Target: profilin from malvids, possibly a single domain of it: MLIAFLFHLFQFKADEITGIMNDFNEPGTLAPTGLYLGGTKYMVIQGEPGAVIRGKKGPGGVTVKKTSMALIIGIYDEPMTPGQCNMIVERLGDYLMEQGL

Starting antibody Fv, numbered sequentially along each chain: VH: QVQLQESGPGLVKPSQTLSLSCTVSGGSISGPYDVWSWIRQYPGKGLEWIGYILYSGKTDYNPSLKSRITISQHTSENQFSLKLNSVTVADTAVYYCARGNSTAEKYSWQEIWGQGTMVTVSS VL: QSVLTQPPSASGSPGQSVTISCTGTSSDIRDDDYVSWYQHHPGKAPKLIISEFDERPSGVPDRFSGSKSGNTASLTVSGLQAEDEAEYYCSSLAKDIPLVFGGGTKLTVL

Folding the sequences together gives this model.
């Protein structure tokens, strides 16, 4: 099950989601090519192998948290900071995992 | 203070295999967010990307060279290597190894380079 | 194999400013939001001087600056000094080729 929180309409492509899942299974596979969501490219920055993927585009970016049953995707831009997005997405992910999800 | 150093023969005969190693010091080849690359510069030309290897052993190669390239990791020696088969004079170049790296805050394209090693392909 | 277009040469006098352009030639490369710049003195390793269009690594003088307009990235070298005479390459993260270099620009300090 995919969960997305967006201020804009996004249409995630199947190959983009496959790329994300491949990086969760084999950390670092997105680093040389970038992370794509809705056709937007983010440069991959250091995440948490197997648990969190983080991407950056200028002052904005993305946090992807994997749970047992879902991907939680937060996309931010100014005035939200990377740390604020990480906190929201990762805390929600931790809560879902505590619930067995 | 990560440093990279290329090593290998400076002269290779046509049709032979060019073999180069890149030794990494002051850091580990095993990090999942590093991209380990080979790049070359033919005399009078610009830089040409050859390929990369990740800590997992996954590689990707420049399509123009793909059929002749093998990039391998040698984790116990903290090295990665390039083999280029069936060389010709057109493979005469300075060969560089390089690292692309990231932190939790930013990504740096090929931020650290070796000094380069000249390889001449000649009879 | 390069999909990034740079002028082959540029020049300026000491103390002046010079701008070197880098334009993408395909939609995947033109739409890439990140370009890096390398300075290459013959006989030495290339040196990363700009990342992410406008970020200077530690130790790079602030007279080097980067910017972007549309599908074109620019490197500006202000207050030109003799040691700035070098080849300059842009590069990007391309979808099909992970690291693409421009053809290079030879900067001459007059």
């Amino acid at each position: 099950m995919l969960i997305a929180f967006l201020f804009h309409l996004f249409q995630f492509k199947a190959d983009e989601i496959t790329g994300i899942m491949n990086d969760f299974n084999e950390p670092g596979t997105l680093a040389p090519t970038g992370l794509y969501l809705g056709g937007t490219k983010y440069m991959v920055i250091q995440g948490e192998p197997g648990a969190v993927i983080r991407g950056k585009k200028g002052p904005g970016g993305v946090t992807v948290k994997k749970t047992s049953m879902a991907l939680i995707i937060g996309i931010y831009d100014e005035p939200m900071t990377p740390g604020q997005c990480n906190m929201i997405v990762e805390r929600l992910g931790d809560y879902l995992m505590e619930q067995g999800l | 203070q990560v440093q990279l150093q290329e090593s290998g023969p400076g002269l290779v005969k046509p049709s032979q295999t060019l073999s180069l190693s890149c030794t990494v010091s002051g850091g580990s080849i095993s990090g999942p967010y590093d991209v380990w690359s080979w790049i070359r510069q033919y005399p009078g030309k610009g830089l040409e990307w050859i390929g990369y290897i990740l800590y997992s052993g996954k590689t990707d190669y420049n399509p123009s060279l793909k059929s002749r390239i093998t990039i391998s990791q040698h984790t116990s020696e903290n090295q990665f290597s390039l083999k280029l088969n069936s060389v010709t004079v057109a493979d005469t170049a300075v060969y560089y190894c390089a690292r692309g790296n990231s932190t939790a805050e930013k990504y740096s394209w090929q931020e650290i380079w070796g000094q380069g090693t000249m390889v001449t392909v000649s009879s | 194999q390069s999909v990034l277009t740079q002028p082959p040469s540029a020049s300026g006098s000491p103390g002046q400013s010079v701008t070197i352009s880098c334009t993408g030639t395909s939609s995947d490369i033109r739409d890439d939001d990140y370009v890096s710049w390398y300075q290459h003195h013959p006989g030495k390793a290339p040196k990363l001087i700009i990342s992410e269009f406008d970020e200077r690594p530690s130790g790079v003088p602030d007279r080097f600056s980067g910017s972007k307009s549309g599908n074109t990235a620019s490197l500006t070298v202000s207050g030109l000094q003799a040691e700035d005479e070098a080849e300059y390459y842009c590069s990007s993260l391309a979808k099909d080729i992970p690291l693409v270099f421009g053809g290079g620009t030879k900067l001459t300090v007059l």

All structures and binding outcomes here are computed predictions, not measurements.

## Trial 1

Q: What does light L93R do in CDR-L3?

A: It is predicted to weaken binding. Light Leu93 packs against target Thr33, and its backbone hydrogen-bonds to target Lys41. Arginine may be awkward beside that lysine in this setting, but the variant cannot be placed reliably.

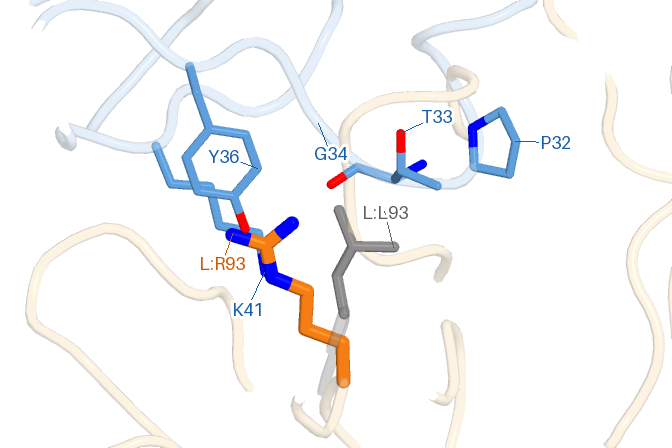
Light L93R overlaid on the earlier pose near target Thr33 and Lys41, with the old side chain gray, the new one orange and target residues blue. Only one of the repeated predictions is pictured each time, with dashes for its possible hydrogen bonds; a bond that most other predictions lack is treated as absent in the text.

## Trial 2

Q: How does light Y34R fare in CDR-L1?

A: Predicted affinity is lower. Light Tyr34 lies against target Met43 and Lys57 and hydrogen-bonds to the target Lys56 backbone. The new pose is uncertain, though a positive charge plausibly suits this lysine-rich patch poorly.

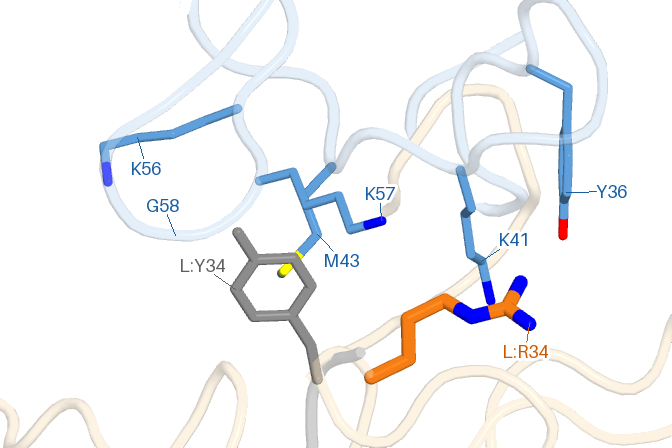
Light Y34R overlaid on the earlier pose near target Met43, Lys56 and Lys57.

## Trial 3

Q: What about heavy W109F in CDR-H3?

A: It is predicted to strengthen binding and is carried forward. The tryptophan only grazes target Met43, and phenylalanine makes no consistent contact. However, heavy Tyr55 now meets target Pro27, and light Glu52 forms a salt bridge with target Lys56. The smaller ring may help indirectly, letting other loops settle.

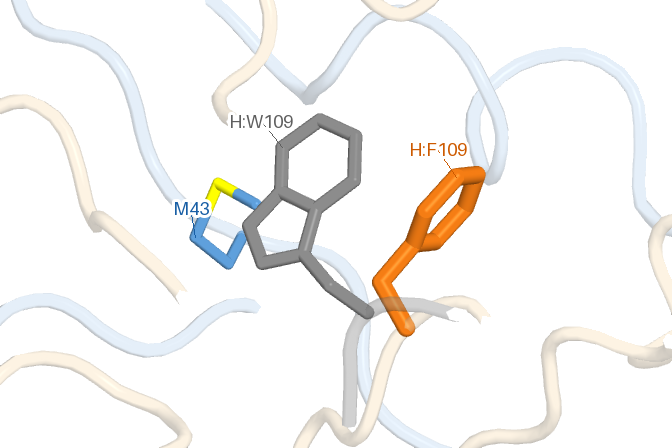
Heavy W109F beside target Met43.

## Trial 4

Q: What follows from heavy A104R with light Y34D/L93E?

A: Predicted affinity falls sharply. Heavy Ala104 only brushes the target, but light Tyr34 and Leu93 both pack against target Met43. Charging both may cost hydrophobic contact, although with no dependable pose, no single edit can be blamed.

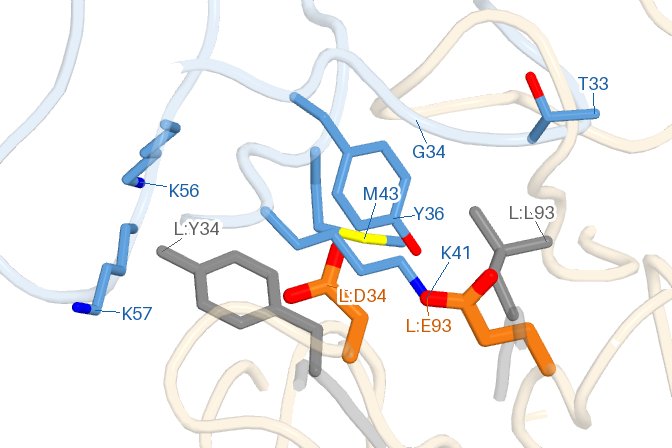
Light Y34D/L93E overlaid on the earlier pose near target Lys41 and Met43.

## Trial 5

Q: How does light L93R do alongside heavy Phe109?

A: It is predicted to be very damaging. Light Leu93 now nestles against target Pro32, Thr33 and Met43, so it may have more packing to lose. The arginine variant's placement is unresolved.

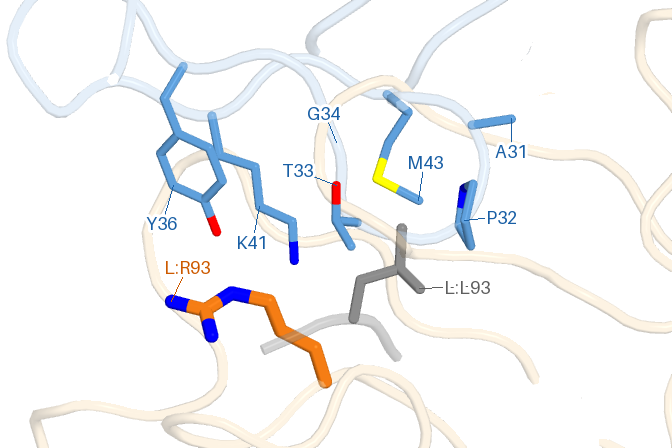
Light L93R overlaid on the earlier pose near target Pro32, Thr33 and Met43.

## Trial 6

Q: What happens with heavy K106E in CDR-H3?

A: The predicted effect is strongly negative, and no clear pose emerges. Heavy Lys106 hardly reaches target Ile45, so its contacts do not explain the cost of reversing its charge.

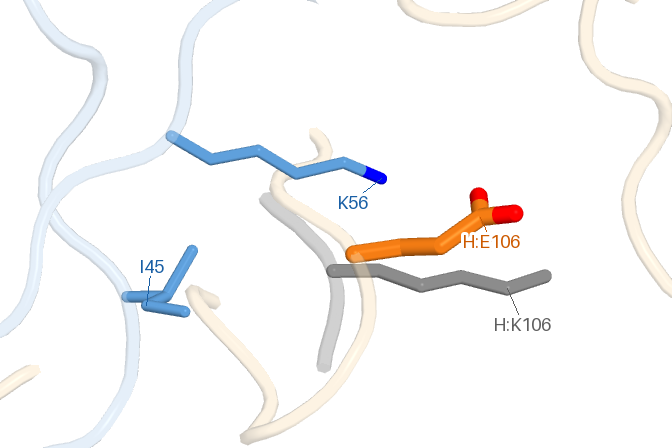
Heavy K106E near target Ile45 and Lys56.

## Trial 7

Q: What comes of heavy L54P/K58E with light D32T?

A: The set is predicted to diminish binding greatly, leaving the pose uncertain. In CDR-H2, heavy Leu54 and Lys58 rest on target Thr29, with the leucine also covering target Pro32. Light Asp32 skims target Lys41. Proline could distort the loop, and glutamate could repel target Glu26, but neither is tested alone.

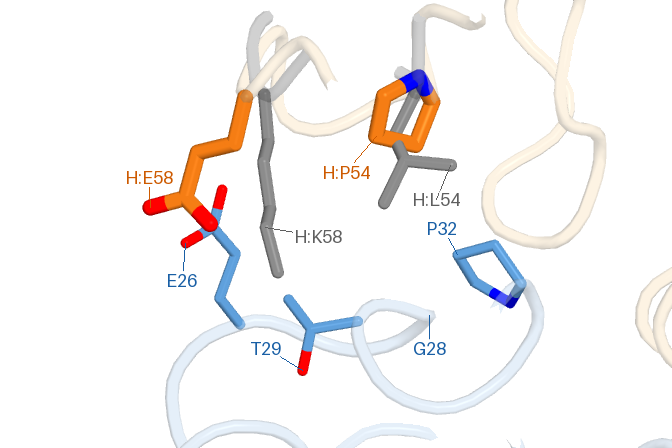
Heavy L54P/K58E overlaid on the earlier pose near target Glu26, Thr29 and Pro32.

## Trial 8

Q: And heavy Y52Q/Y55Q/S56T with light L93V?

A: Predicted affinity is much lower, with no trustworthy placement. Heavy Tyr52 and Tyr55 pack on target Pro32 and Pro27, respectively, and heavy Ser56 hydrogen-bonds to target Glu26. Aromatic rings pair well with proline, so losing them may hurt, as may shortening light Leu93.

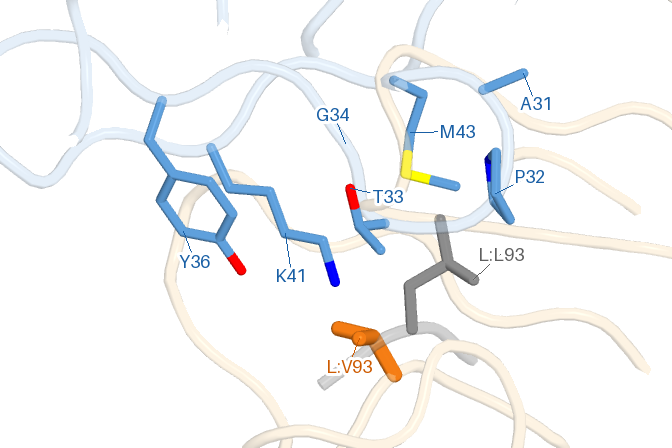
Light L93V overlaid on the earlier pose near target Pro32, Thr33 and Met43.

## Trial 9

Q: What is the effect of heavy G100R/S108E with light Y34D/D54N?

A: The combination is predicted to boost binding greatly and becomes the best design so far. Heavy Arg100 hydrogen-bonds to the target Ala31 backbone, where glycine made no lasting contact. Light Asp34 gives up the tyrosine's contacts with target Lys56 through Gly58, keeps target Met43 and forms a salt bridge with target Lys41. The other two edited residues have no persistent contacts.

The pose shifts: heavy Tyr55 leaves target Pro27, heavy Ser102 bonds to the target Gln46 backbone, and heavy Tyr107 meets target Ile45. Light Y34D also appeared in trial 4, so its accompanying edits seem to matter.

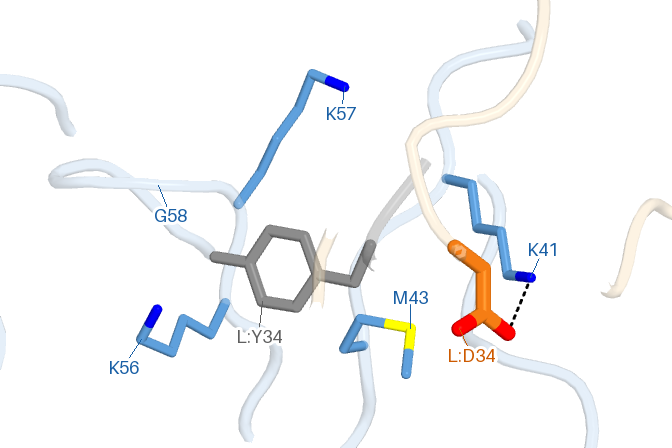
Light Y34D near target Lys41, Met43 and Lys57.

## Trial 10

Q: What does heavy R100L do in CDR-H3?

A: It is predicted to weaken binding considerably. Leucine's side chain cannot hydrogen-bond to target Ala31. Heavy Ser102 also loses its bond to target Gln46, and heavy Phe109 lifts off target Val44 and Ile45. This single edit suggests that arginine helps seat the whole loop.

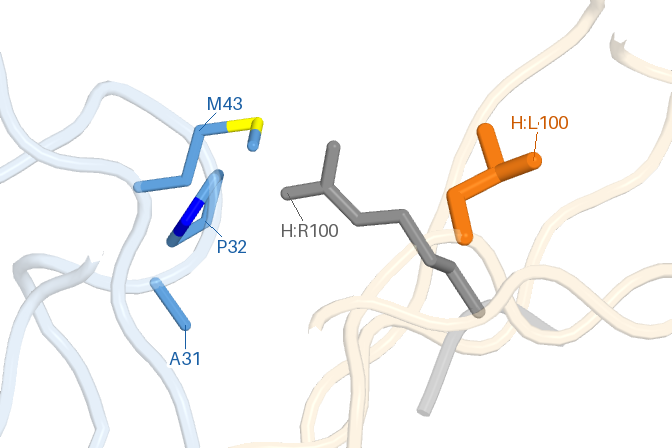
Heavy R100L near target Ala31, Pro32 and Met43.

## Trial 11

Q: How do heavy Y33H/L54F/T103I and light E55D fare together?

A: They are predicted to be highly damaging, and the binder's position becomes unclear. In CDR-H1, heavy Tyr33 spans target Gly28, Gln46, Gly47 and Pro49, which histidine may cover less well. Shortening light Glu55 could also strain its salt bridge to target Lys56. The edits' individual effects remain unknown.

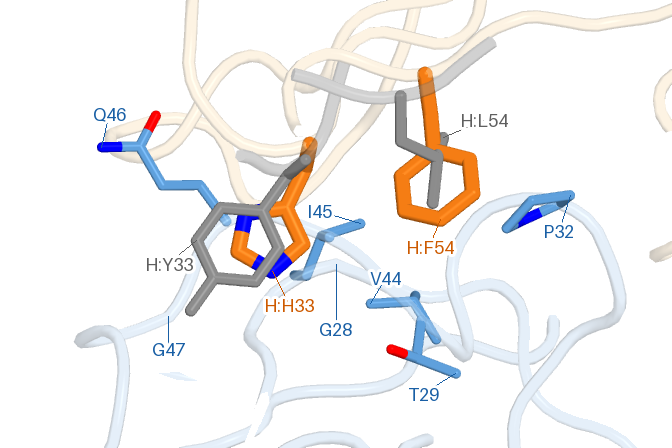
Heavy Y33H/L54F near target Gly28, Pro32 and Gln46.

## Trial 12

Q: What about heavy R100G/T103S/F109W, all in CDR-H3?

A: Predicted affinity drops steeply. Heavy Ser103 makes a backbone hydrogen bond with target Gln46, but heavy Ser102 loses its own, and glycine forfeits the bond to target Ala31. Heavy Trp109 contacts target Pro32 instead of the Met43 to Ile45 stretch. Removing the arginine probably contributes, given trial 10.

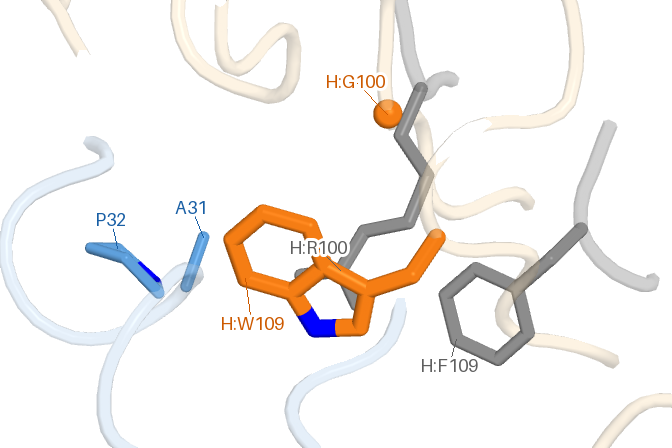
Heavy R100G/F109W near target Ala31 and Pro32, with the old binder overlaid on the new pose.

## Trial 13

Q: What results from heavy L54M/R100I with light K95E?

A: The predicted effect is large and negative. Heavy Met54 keeps target Pro32 and adds target Gly28, but light Glu95 loses the lysine's hold on target Tyr36. Heavy Ile100 makes no stable contact, and heavy Ser102 again releases target Gln46, a loss shared by every replacement of heavy Arg100.

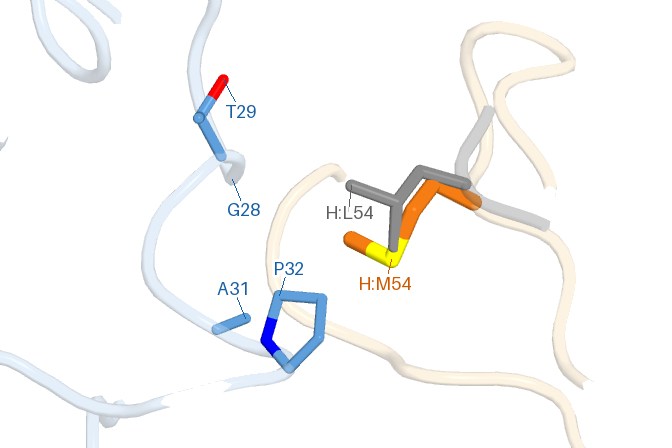
Heavy L54M near target Gly28 and Pro32.

## Trial 14

Q: How does the design respond to heavy Y33K/L54V/A104F with light D32E?

A: Binding is predicted to weaken greatly. Heavy Lys33 gains a salt bridge with target Asp23, heavy Val54 retains target Pro32, and heavy Phe104 reaches target Arg54 and Asn86. However, the tyrosine's broad coverage goes, light Glu32 drops the salt bridge to target Lys41, and heavy Ser56 stops hydrogen-bonding to target Glu26. These losses apparently outweigh the gains.

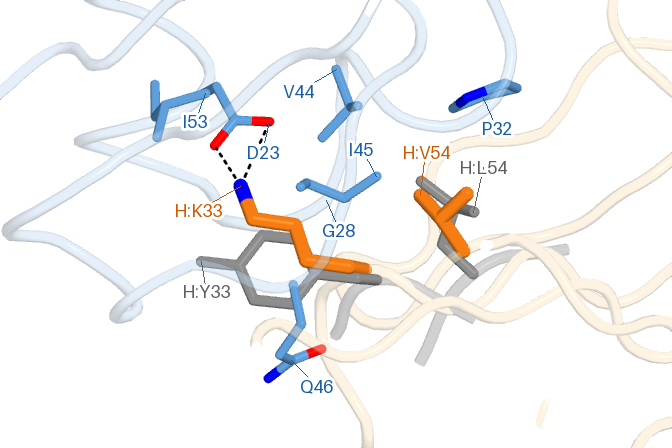
Heavy Y33K/L54V near target Asp23, Pro32 and Gln46.

## Trial 15

Q: What do heavy Y33S/V35T/Y52N/T103H bring?

A: Together they are predicted to diminish binding severely, and no convincing pose remains. Heavy Val35 and Tyr52 pack against target Pro32, while heavy Tyr33 covers the target's Gln46 loop. More polar replacements probably fit these surfaces poorly, though the edits cannot be separated.

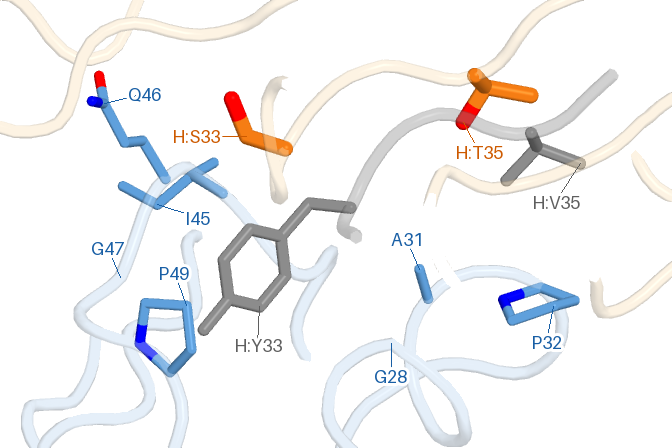
Heavy Y33S/V35T near target Pro32, Gln46 and Pro49.

## Trial 16

Q: What happens with heavy T103S and light D34I/L93R?

A: The set is predicted to be advantageous and is carried forward. Light Ile34 trades the salt bridge for packing on target Lys41 and Met43, and light Phe53 gains target Met43 and Lys57. Heavy Tyr107 adds a backbone hydrogen bond to target Lys56, while light Glu52 loses its salt bridge there. Heavy Ser103 and light Arg93 only graze the target.

Better hydrophobic cover of target Met43 may explain the gain. Light L93R was unfavorable alone in earlier designs, so here it may simply be tolerated.

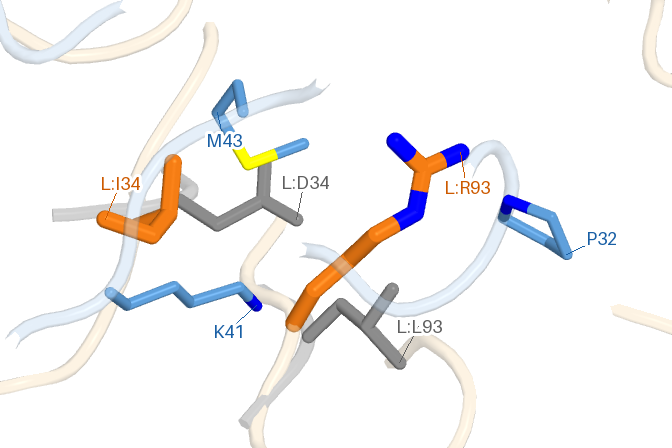
Light D34I/L93R near target Pro32, Lys41 and Met43.

## Trial 17

Q: What is the outcome of heavy S103D/E108S/F109W with light E55V?

A: Predicted affinity is lower. Heavy Asp103 and Ser108 offer little or no contact. Heavy Trp109 keeps target Met43 but loses target Val44 and Ile45, and light Val55 cannot form the salt bridge to target Lys56. Both losses plausibly contribute, despite new contacts from heavy Tyr33 to target Asp23.

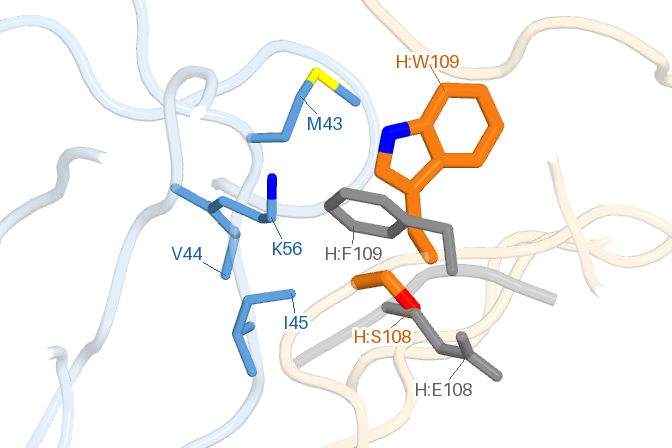
Heavy E108S/F109W near target Met43, Val44, Ile45 and Lys56.

## Trial 18

Q: How do heavy Y33P/V35W/Y107F and light E52W perform?

A: They are predicted to weaken binding substantially. Heavy Pro33 covers less than tyrosine, and heavy Phe107 lacks the hydroxyl to bond with target Asn86. Both tryptophans contact the target, but the pose shifts, pulling heavy Leu54 off target Pro32 and heavy Phe109 off target Val44. Added bulk may be displacing useful contacts.

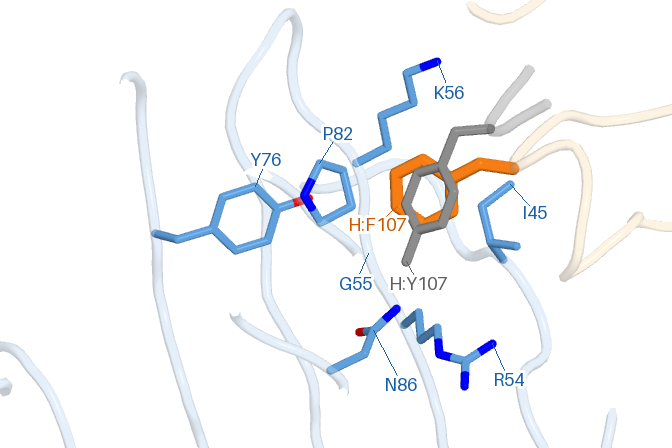
Heavy Y107F near target Ile45, Lys56, Pro82 and Asn86.

## The final design

The best design overall comes from trial 16, with predicted affinity far above the start and a confidently modelled interface. It carries heavy G100R/T103S/S108E/W109F and light Y34I/D54N/L93R.

Final sequence: VH: QVQLQESGPGLVKPSQTLSLSCTVSGGSISGPYDVWSWIRQYPGKGLEWIGYILYSGKTDYNPSLKSRITISQHTSENQFSLKLNSVTVADTAVYYCARRNSSAEKYEFQEIWGQGTMVTVSS VL: QSVLTQPPSASGSPGQSVTISCTGTSSDIRDDDIVSWYQHHPGKAPKLIISEFNERPSGVPDRFSGSKSGNTASLTVSGLQAEDEAEYYCSSRAKDIPLVFGGGTKLTVL

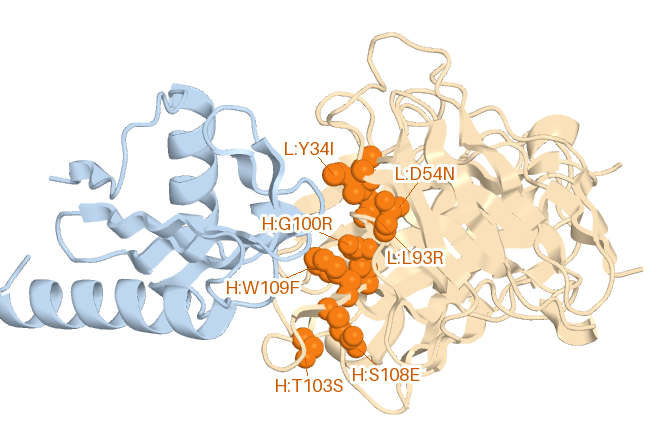
The final complex, with the target pale blue, the binder pale orange and side chains that differ from the start as orange spheres.

## What this target wants

The predictions favor hydrophobic cover of target Met43 to Ile45, supplied by heavy Phe109 and Tyr107 and light Ile34 and Phe53. They also favor aromatic or aliphatic side chains around target Pro32, from heavy Val35, Tyr52 and Leu54, and a broad ring at heavy 33 across the target's Gln46 loop.

Polar contacts complete the modelled interface: heavy Ser56 with target Glu26, heavy Ser102 with the target Gln46 backbone, heavy Tyr107 with target Asn86, light Glu55 with target Lys56, and light Lys95 with target Asp15. Arginine is preferred at heavy 100, perhaps for seating CDR-H3, although it is not among the final direct contacts.

Where they were tried alone, the predictions disfavor leucine at heavy 100, tryptophan at heavy 109, glutamate at heavy 106 and arginine at light 34. They also argue against replacing heavy Tyr33, though that evidence comes only from combined edits. The effect of arginine at light 93 appears to depend on the surrounding design.